# Side-chain swaps in a minibinder against NusB

The starting design was a 74-residue minibinder with three helices, modelled against the transcription antitermination protein NusB from Burkholderiales.

Target sequence: MSENDPKTPAAAPAPGKPAGKGGAKGSKPQPKSSRRRSREAALQGLYEWLLSGADVGVVDAHMREQEGFDKADAAHFDALLHGCIAEAADIDAVLARHVDRRTTDLSPIEHGVLMIGAYELKHCIDIPYKVAINEAVELAKSFGGTDGHKYVNGVLDKAALDLRPVEVAAFRAQRR

Starting binder: MTKEEKKKELLKYLEEAYKFYDEYKKNGRTEEEKKKFIKAYKELKKKSEELFGDPRYALEPFGDDELWKEVKKD

Modelled complex:
Amino acid sequence: MSENDPKTPAAAPAPGKPAGKGGAKGSKPQPKSSRRRSREAALQGLYEWLLSGADVGVVDAHMREQEGFDKADAAHFDALLHGCIAEAADIDAVLARHVDRRTTDLSPIEHGVLMIGAYELKHCIDIPYKVAINEAVELAKSFGGTDGHKYVNGVLDKAALDLRPVEVAAFRAQRR
Amino acid sequence: MTKEEKKKELLKYLEEAYKFYDEYKKNGRTEEEKKKFIKAYKELKKKSEELFGDPRYALEPFGDDELWKEVKKD
Repeated sequence: MSENDPKTPAAAPAPGKPAGKGGAKGSKPQPKSSRRRSREAALQGLYEWLLSGADVGVVDAHMREQEGFDKADAAHFDALLHGCIAEAADIDAVLARHVDRRTTDLSPIEHGVLMIGAYELKHCIDIPYKVAINEAVELAKSFGGTDGHKYVNGVLDKAALDLRPVEVAAFRAQRR
Repeated sequence: MTKEEKKKELLKYLEEAYKFYDEYKKNGRTEEEKKKFIKAYKELKKKSEELFGDPRYALEPFGDDELWKEVKKD
């Protein structure tokens, strides 16, 4: 019985370098990351869905048609939009433990932001929990009222105990 | 108003804002079309605040950062 020996290296070298983002520009705003744009697109889709009840496929197609969607991370957008809608009841149940009102009493923007944050906490384990919360806070700053981001931060900090208990405990132990 | 009635009412304003955004893009992004969109967007924001206590909007043009700066001005 003979061992397989990989004799051939990869058929082609990787293509050229990825487009770099120079942090040294200083005087101009940095472009949004593709992941952040995917969250914004997902929020817009969830907003439409919360208002209309339209099929997720209709909402998905509408978001993908918008100018600038090619700058978003399409796979992450897909996961957020479809995942939040498919698991809406379970996500709402987690959120309901930590909001001061029914989830149906949240504004559609607050509700959508919290759903994205909870979904990332629950399923996107490659995103550190503090990053997931921070990105939800940034959505609330961009789309919410003056203090909406504080509310989002407070709710998701509590939800993280439910959704990422080991990671939260590890983070807190390092800080003490 | 019931929550369902509030959602239907707000959806009318969202659809109007999308209509003007599509016209703005289609008609060469002129200043006149931009003003029409900004007006429709401000009505959506005002209606959202009236109905839900939330002046936010869900329509943010991805990659239209210059337009978005205009929309966010008060």

Binder helix 1 lay along target Y47, E48, L51 and S52, while F52 in binder helix 2 rested on target P108. The long loop that follows ran past target S107, I109 and F143 toward Q44 and E40.

All structures and effects were computed rather than measured, each effect coming from a comparison of how a structure predictor rated the interfaces. In every round, a script made swaps in the incumbent, the best binder so far.

## Helix 1 and the long loop

Round 1 tried K3L/L11M/Y18F/R56N, and predicted affinity was lower. In the incumbent, K3 formed a salt bridge with target D105, L11 lay against target S52, and Y18 and R56 hydrogen-bonded to target E48 and S107, respectively. The variant could not be placed reliably. Losing the lysine's charge or the tyrosine's hydroxyl may have mattered, but no swap could be singled out.

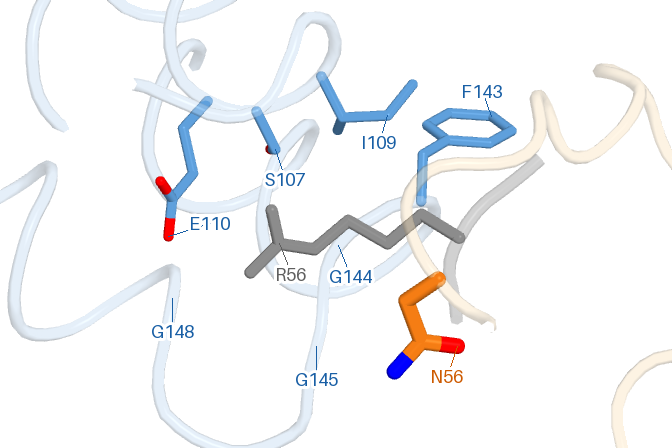
R56N near target S107, I109 and F143, with the old side chain gray, the new one orange and target residues blue. Throughout, dashed lines are the polar contacts of just the one model drawn; some don't hold up in repeat predictions, and the text doesn't count them.

In round 2, R29N/R56Y/A58E/F62I gave much lower predicted affinity. Binder R29 had paired with target E67, the backbone of binder A58 had bonded to target Q44, and binder F62 had covered target E40, A41, G68 and F69. No trustworthy pose emerged, though removing two arginines and adding a glutamate plausibly suited this acidic surface poorly.

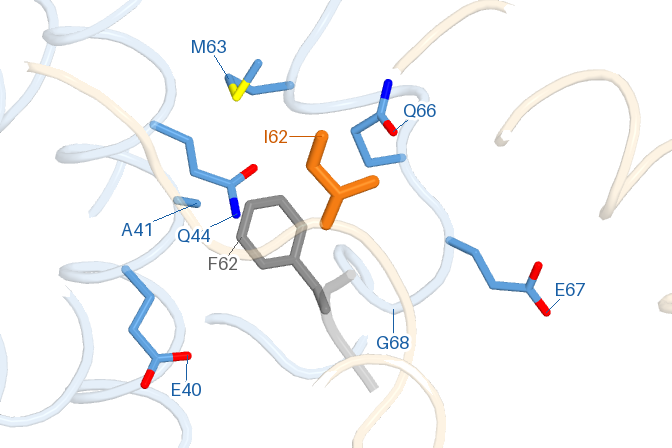
F62I, overlaid on the incumbent's pose, near target E40, A41 and Q44.

Round 3, K3Y/K7A/F52R/R56Q, also lowered predicted affinity sharply. Binder K3 and R56 were replaced again, along with K7, which had leaned on target L51, and F52, the partner of target P108. The new binding mode was uncertain, so lost nonpolar packing was only one possible cause.

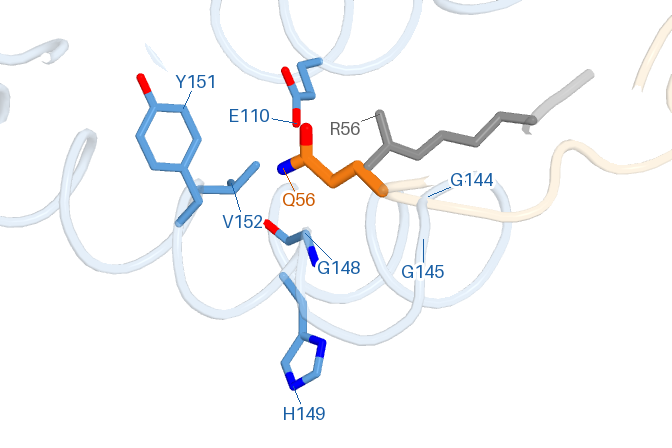
R56Q, overlaid on the incumbent's pose, near target E110, G144 and G145.

With K7Y/L10Y/D54E/P61A in round 4, predicted affinity was far lower. Binder K7 and L10 had both met target L51, and binder D54 had hydrogen-bonded to target S107. Two tyrosines might have crowded that leucine, and the longer glutamate might have misplaced the bond, but there was no dependable pose to check. The starting design remained the incumbent.

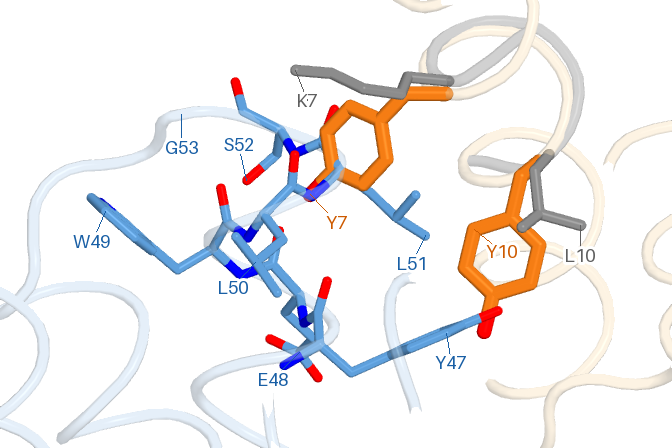
K7Y/L10Y, overlaid on the incumbent's pose, near target Y47, L51 and S52.

Round 5 made the loop swap P55V, and predicted affinity was higher. The proline had made no consistent contact, whereas the valine grazed target I109, F143, G144 and G145. Elsewhere, binder K3 gained packing and a hydrogen bond to the backbone of target T104, and binder L11 reached target L51. Replacing proline frees the backbone and restores an amide hydrogen, which may have let the loop settle better. P55V was carried forward.

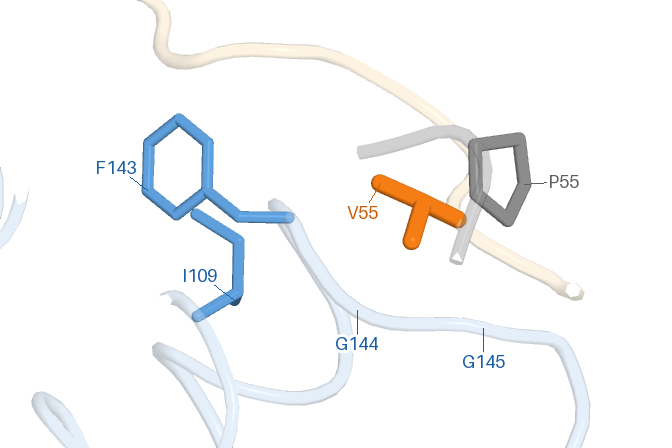
P55V beside target I109, F143, G144 and G145.

## The helical face

In round 6, L11V in helix 1 left predicted affinity much lower. Valine still touched target L51 and S52, as leucine had, but binder L14 lost its packing against target E48. A shorter, beta-branched side chain is less comfortable in a helix and may have shifted how this one sat.

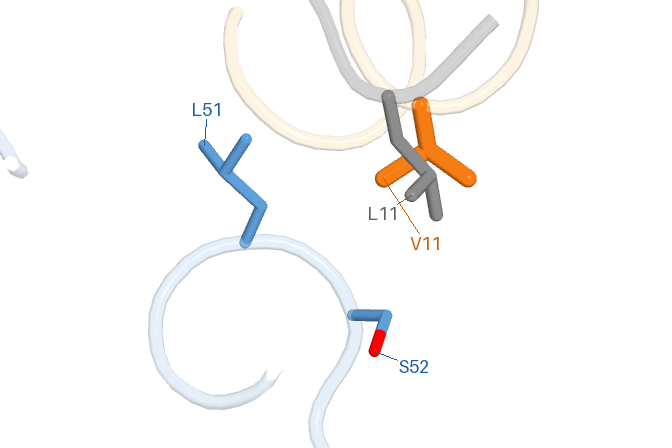
L11V beside target L51 and S52.

Round 7 placed L44I in helix 2 and lowered predicted affinity. Both side chains only brushed target Y47. Farther away, binder D54 lost its packing and backbone hydrogen bond with target G145 while gaining contact with target I109, and binder F62 picked up target F69. The effect was probably indirect, passed to the loop through the binder's own packing.

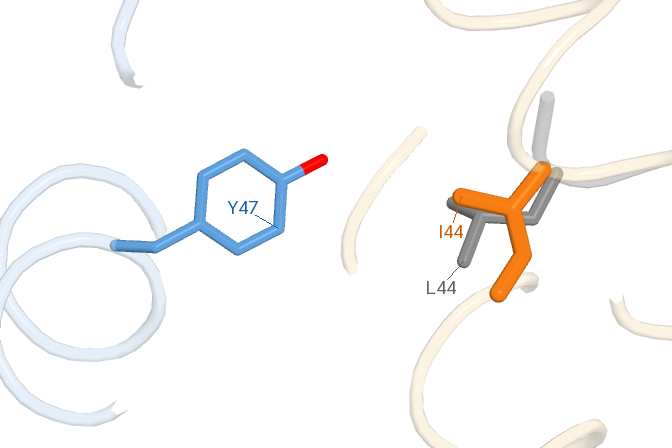
L44I near target Y47.

For Y18W/Y21G/K25V/D65N in round 8, predicted affinity fell steeply. Binder Y18 had hydrogen-bonded to target Q44 and E48 and rested against E48 and H62, while the other three residues had made little or no contact. The variant had no reliable placement. Loss of the hydroxyl and weakening of helix 1 by glycine and valine were both plausible causes.

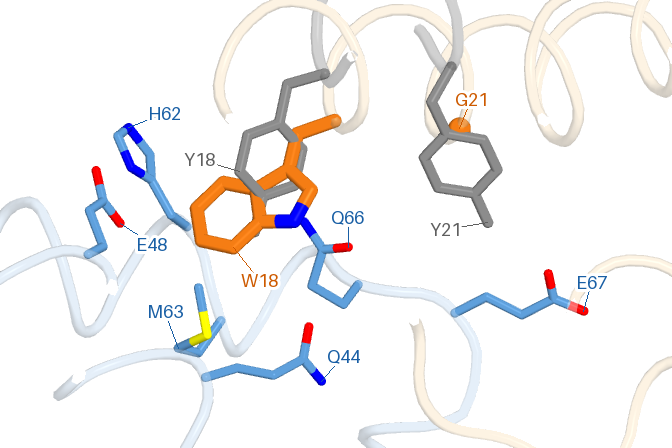
Y18W/Y21G near target Q44, E48, H62 and Q66.

Round 9 tested F52I alone, with much lower predicted affinity as the result. The phenylalanine in helix 2 had lain against target S107 and P108, and without it the binder's position became uncertain. Aromatic rings stack well on proline, an interaction isoleucine presumably could not reproduce.

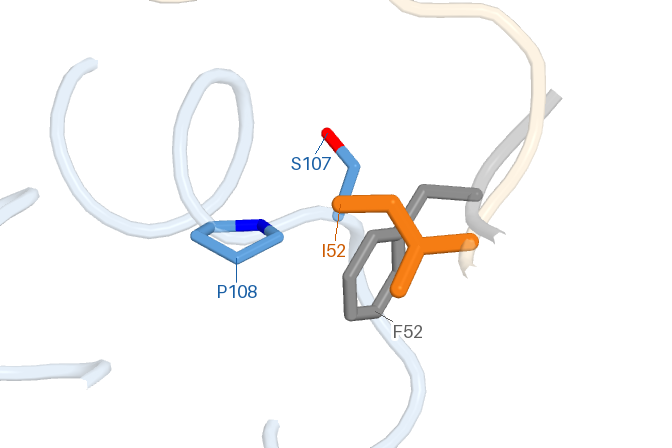
F52I beside target S107 and P108.

## The long loop and the target's T104 to P108 stretch

In round 10, F62L left predicted affinity essentially unchanged. Leucine kept the backbone hydrogen bond to target G68 and the contact with Q66, and exchanged target Q44 for E40, A41 and F69. This loop position apparently did not need a ring, but the incumbent stayed.

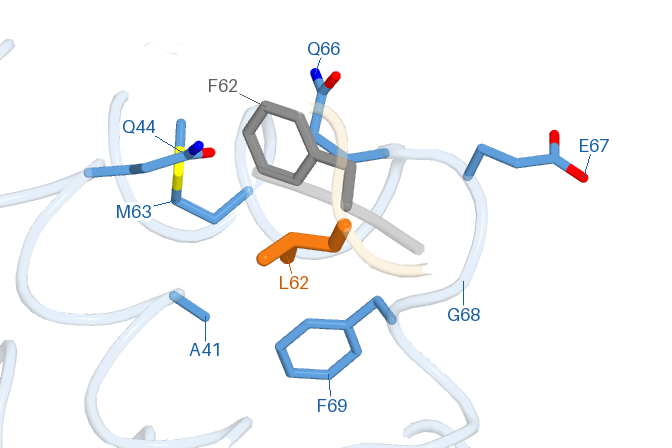
F62L among target A41, Q44, Q66, G68 and F69.

Round 11 introduced K3N near the start of helix 1, and predicted affinity rose. Asparagine kept the lysine's hydrogen bond to the backbone of target T104, added one to target D105, and moved its packing from T104 to D105. A short amide seemed well suited to bridging these neighbors, even though binder D54 lost its backbone bond to target G145. The incumbent now carried K3N/P55V.

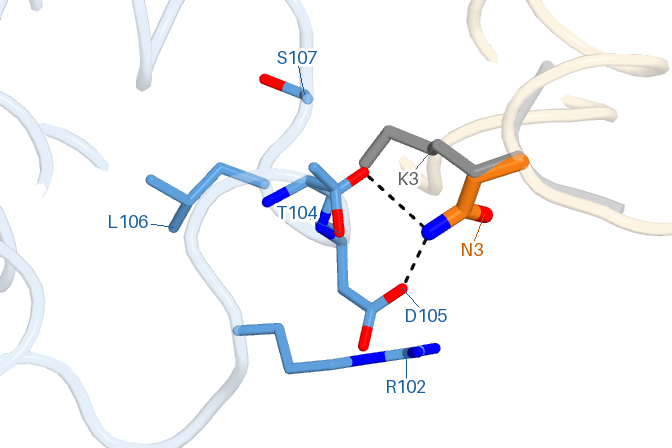
K3N beside target T104 and D105.

F52L, in round 12, made predicted affinity far lower. Leucine touched target S107 and P108 just as phenylalanine had, so the contacts alone did not explain the drop. Taken with F52I, it suggested that the site needed a broad aromatic face more than simple hydrophobicity.

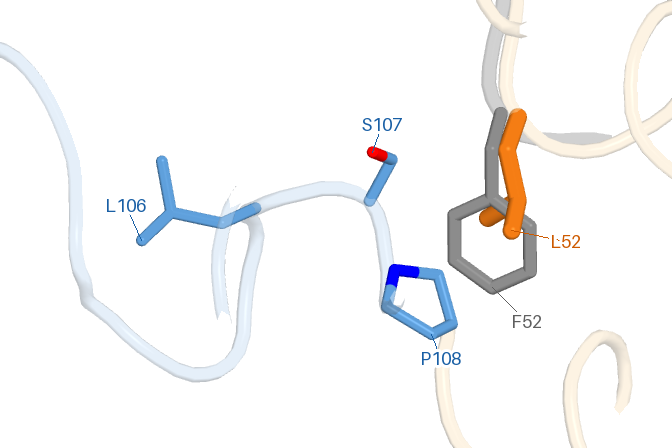
F52L near target L106, S107 and P108.

Round 13 tried P61A, and predicted affinity held about level. The proline had lacked a stable contact, and alanine only skimmed target Q44 and E67. Binder R56 gained a backbone hydrogen bond with target F143, and binder D64 was no longer close to the like-charged target E67. These shifts brought no net benefit, and the swap was not kept.

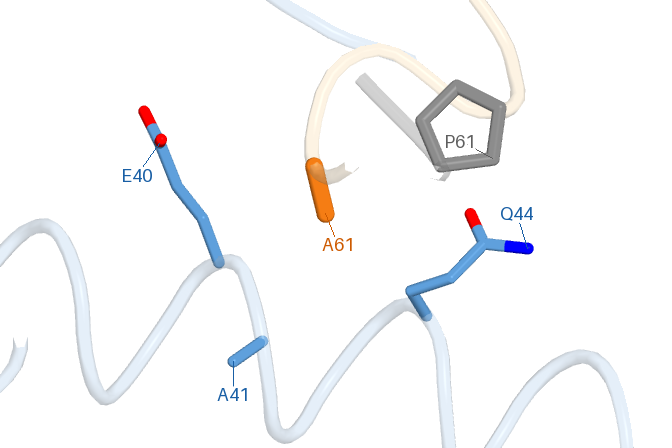
P61A near target E40, A41 and Q44.

## The surface around target Q44

Round 14 combined K45A/Y57I/A58P/G63A and yielded higher predicted affinity. Binder Y57 and A58 had touched the target only lightly. Now I57 sat against target Y47, and P58 nestled among target L43, Q44, I109 and F143, while binder L59 lost its packing on Q44. Binder A45 made no lasting contact, and A63 merely grazed target E67. Better filling of a largely nonpolar patch by a stiffer loop was a reasonable explanation, although no swap was tested alone. All four entered the incumbent.

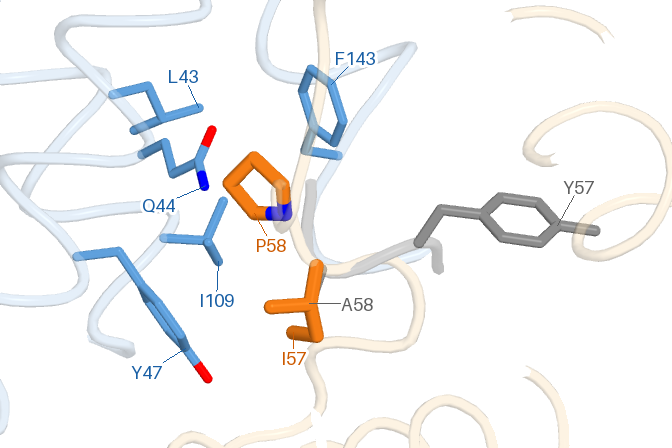
Y57I/A58P, with the old binder overlaid on the new pose, among target L43, Q44, Y47, I109 and F143.

After L59S in round 15, predicted affinity was lower. Leucine had lightly touched target Q44, and serine made similarly faint contact with Q44 and F143. Binder R56 lost packing on target S142 but gained a backbone bond to F143, and binder N3 shifted its bond with target D105 to that residue's backbone. These trades gave no clear cause, though the leucine may have supported the loop's shape.

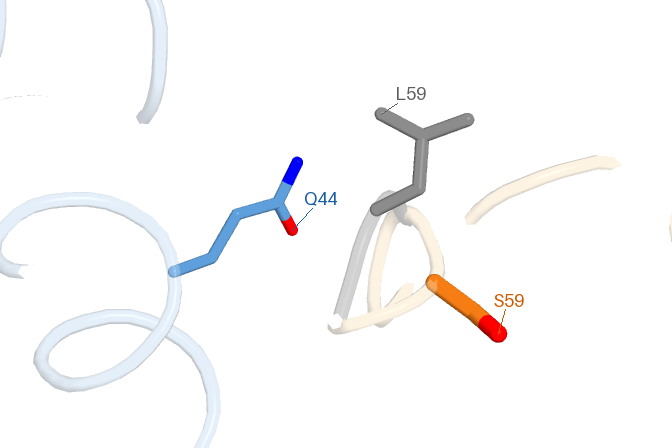
L59S near target Q44.

Round 16 applied N3Q/L14I/F52L/E60Q, and predicted affinity dropped a long way. Binder N3 had bridged target T104 and D105, binder L14 had covered target Y47 and E48, and binder E60 had engaged target Q66 and the backbone of E67. The variant's pose was unresolved. F52L had been costly alone and was the leading suspect, but the others could have contributed.

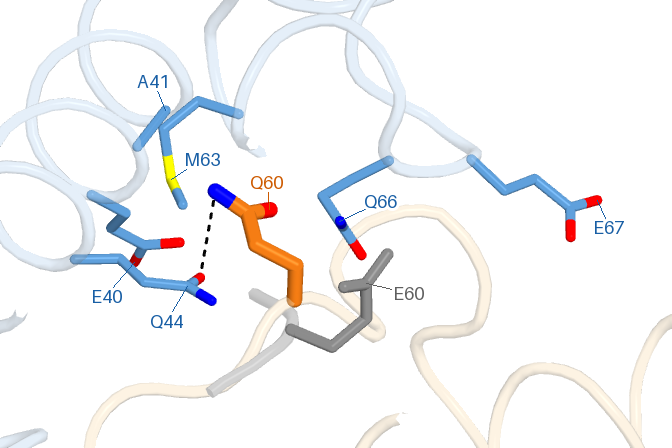
E60Q near target Q44, Q66 and E67.

## The whole interface

The best design was the incumbent from round 14, carrying K3N/K45A/P55V/Y57I/A58P/G63A. Its predicted affinity was much higher than the starting design's, and its interface was modelled with confidence.

Final binder: MTNEEKKKELLKYLEEAYKFYDEYKKNGRTEEEKKKFIKAYKELAKKSEELFGDVRIPLEPFADDELWKEVKKD

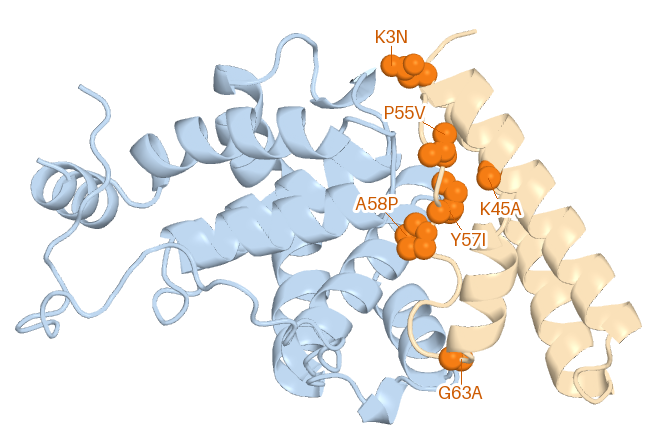
The final complex, with the target pale blue, the binder pale orange and the side chains changed from the start as orange spheres.

On the helices, the predictions favored leucines at binder positions 10, 11 and 14, lying along target Y47, E48, L51 and S52. Binder Y18 supplied hydrogen bonds to target Q44 and E48, though it was never swapped alone. Single swaps supported leucine over valine at position 11, asparagine at position 3 to bridge target T104 and D105, and an aromatic ring at position 52 against target P108.

In the loop, the favored design used D54 to hydrogen-bond to target S107 and the backbone of I109, and the backbones of V55 and R56 to bond to target G144. Nonpolar I57 and P58, which arrived together, covered target Y47 and the patch around L43, I109 and F143. Before that change, binder positions 61 and 62 had tolerated alanine and leucine, respectively.

The predictions disfavored aliphatic replacements for binder F52, beta-branched residues at positions 11 and 44, serine at 59 and proline at 55. Even a conservative swap that kept its own contacts could lower predicted affinity considerably.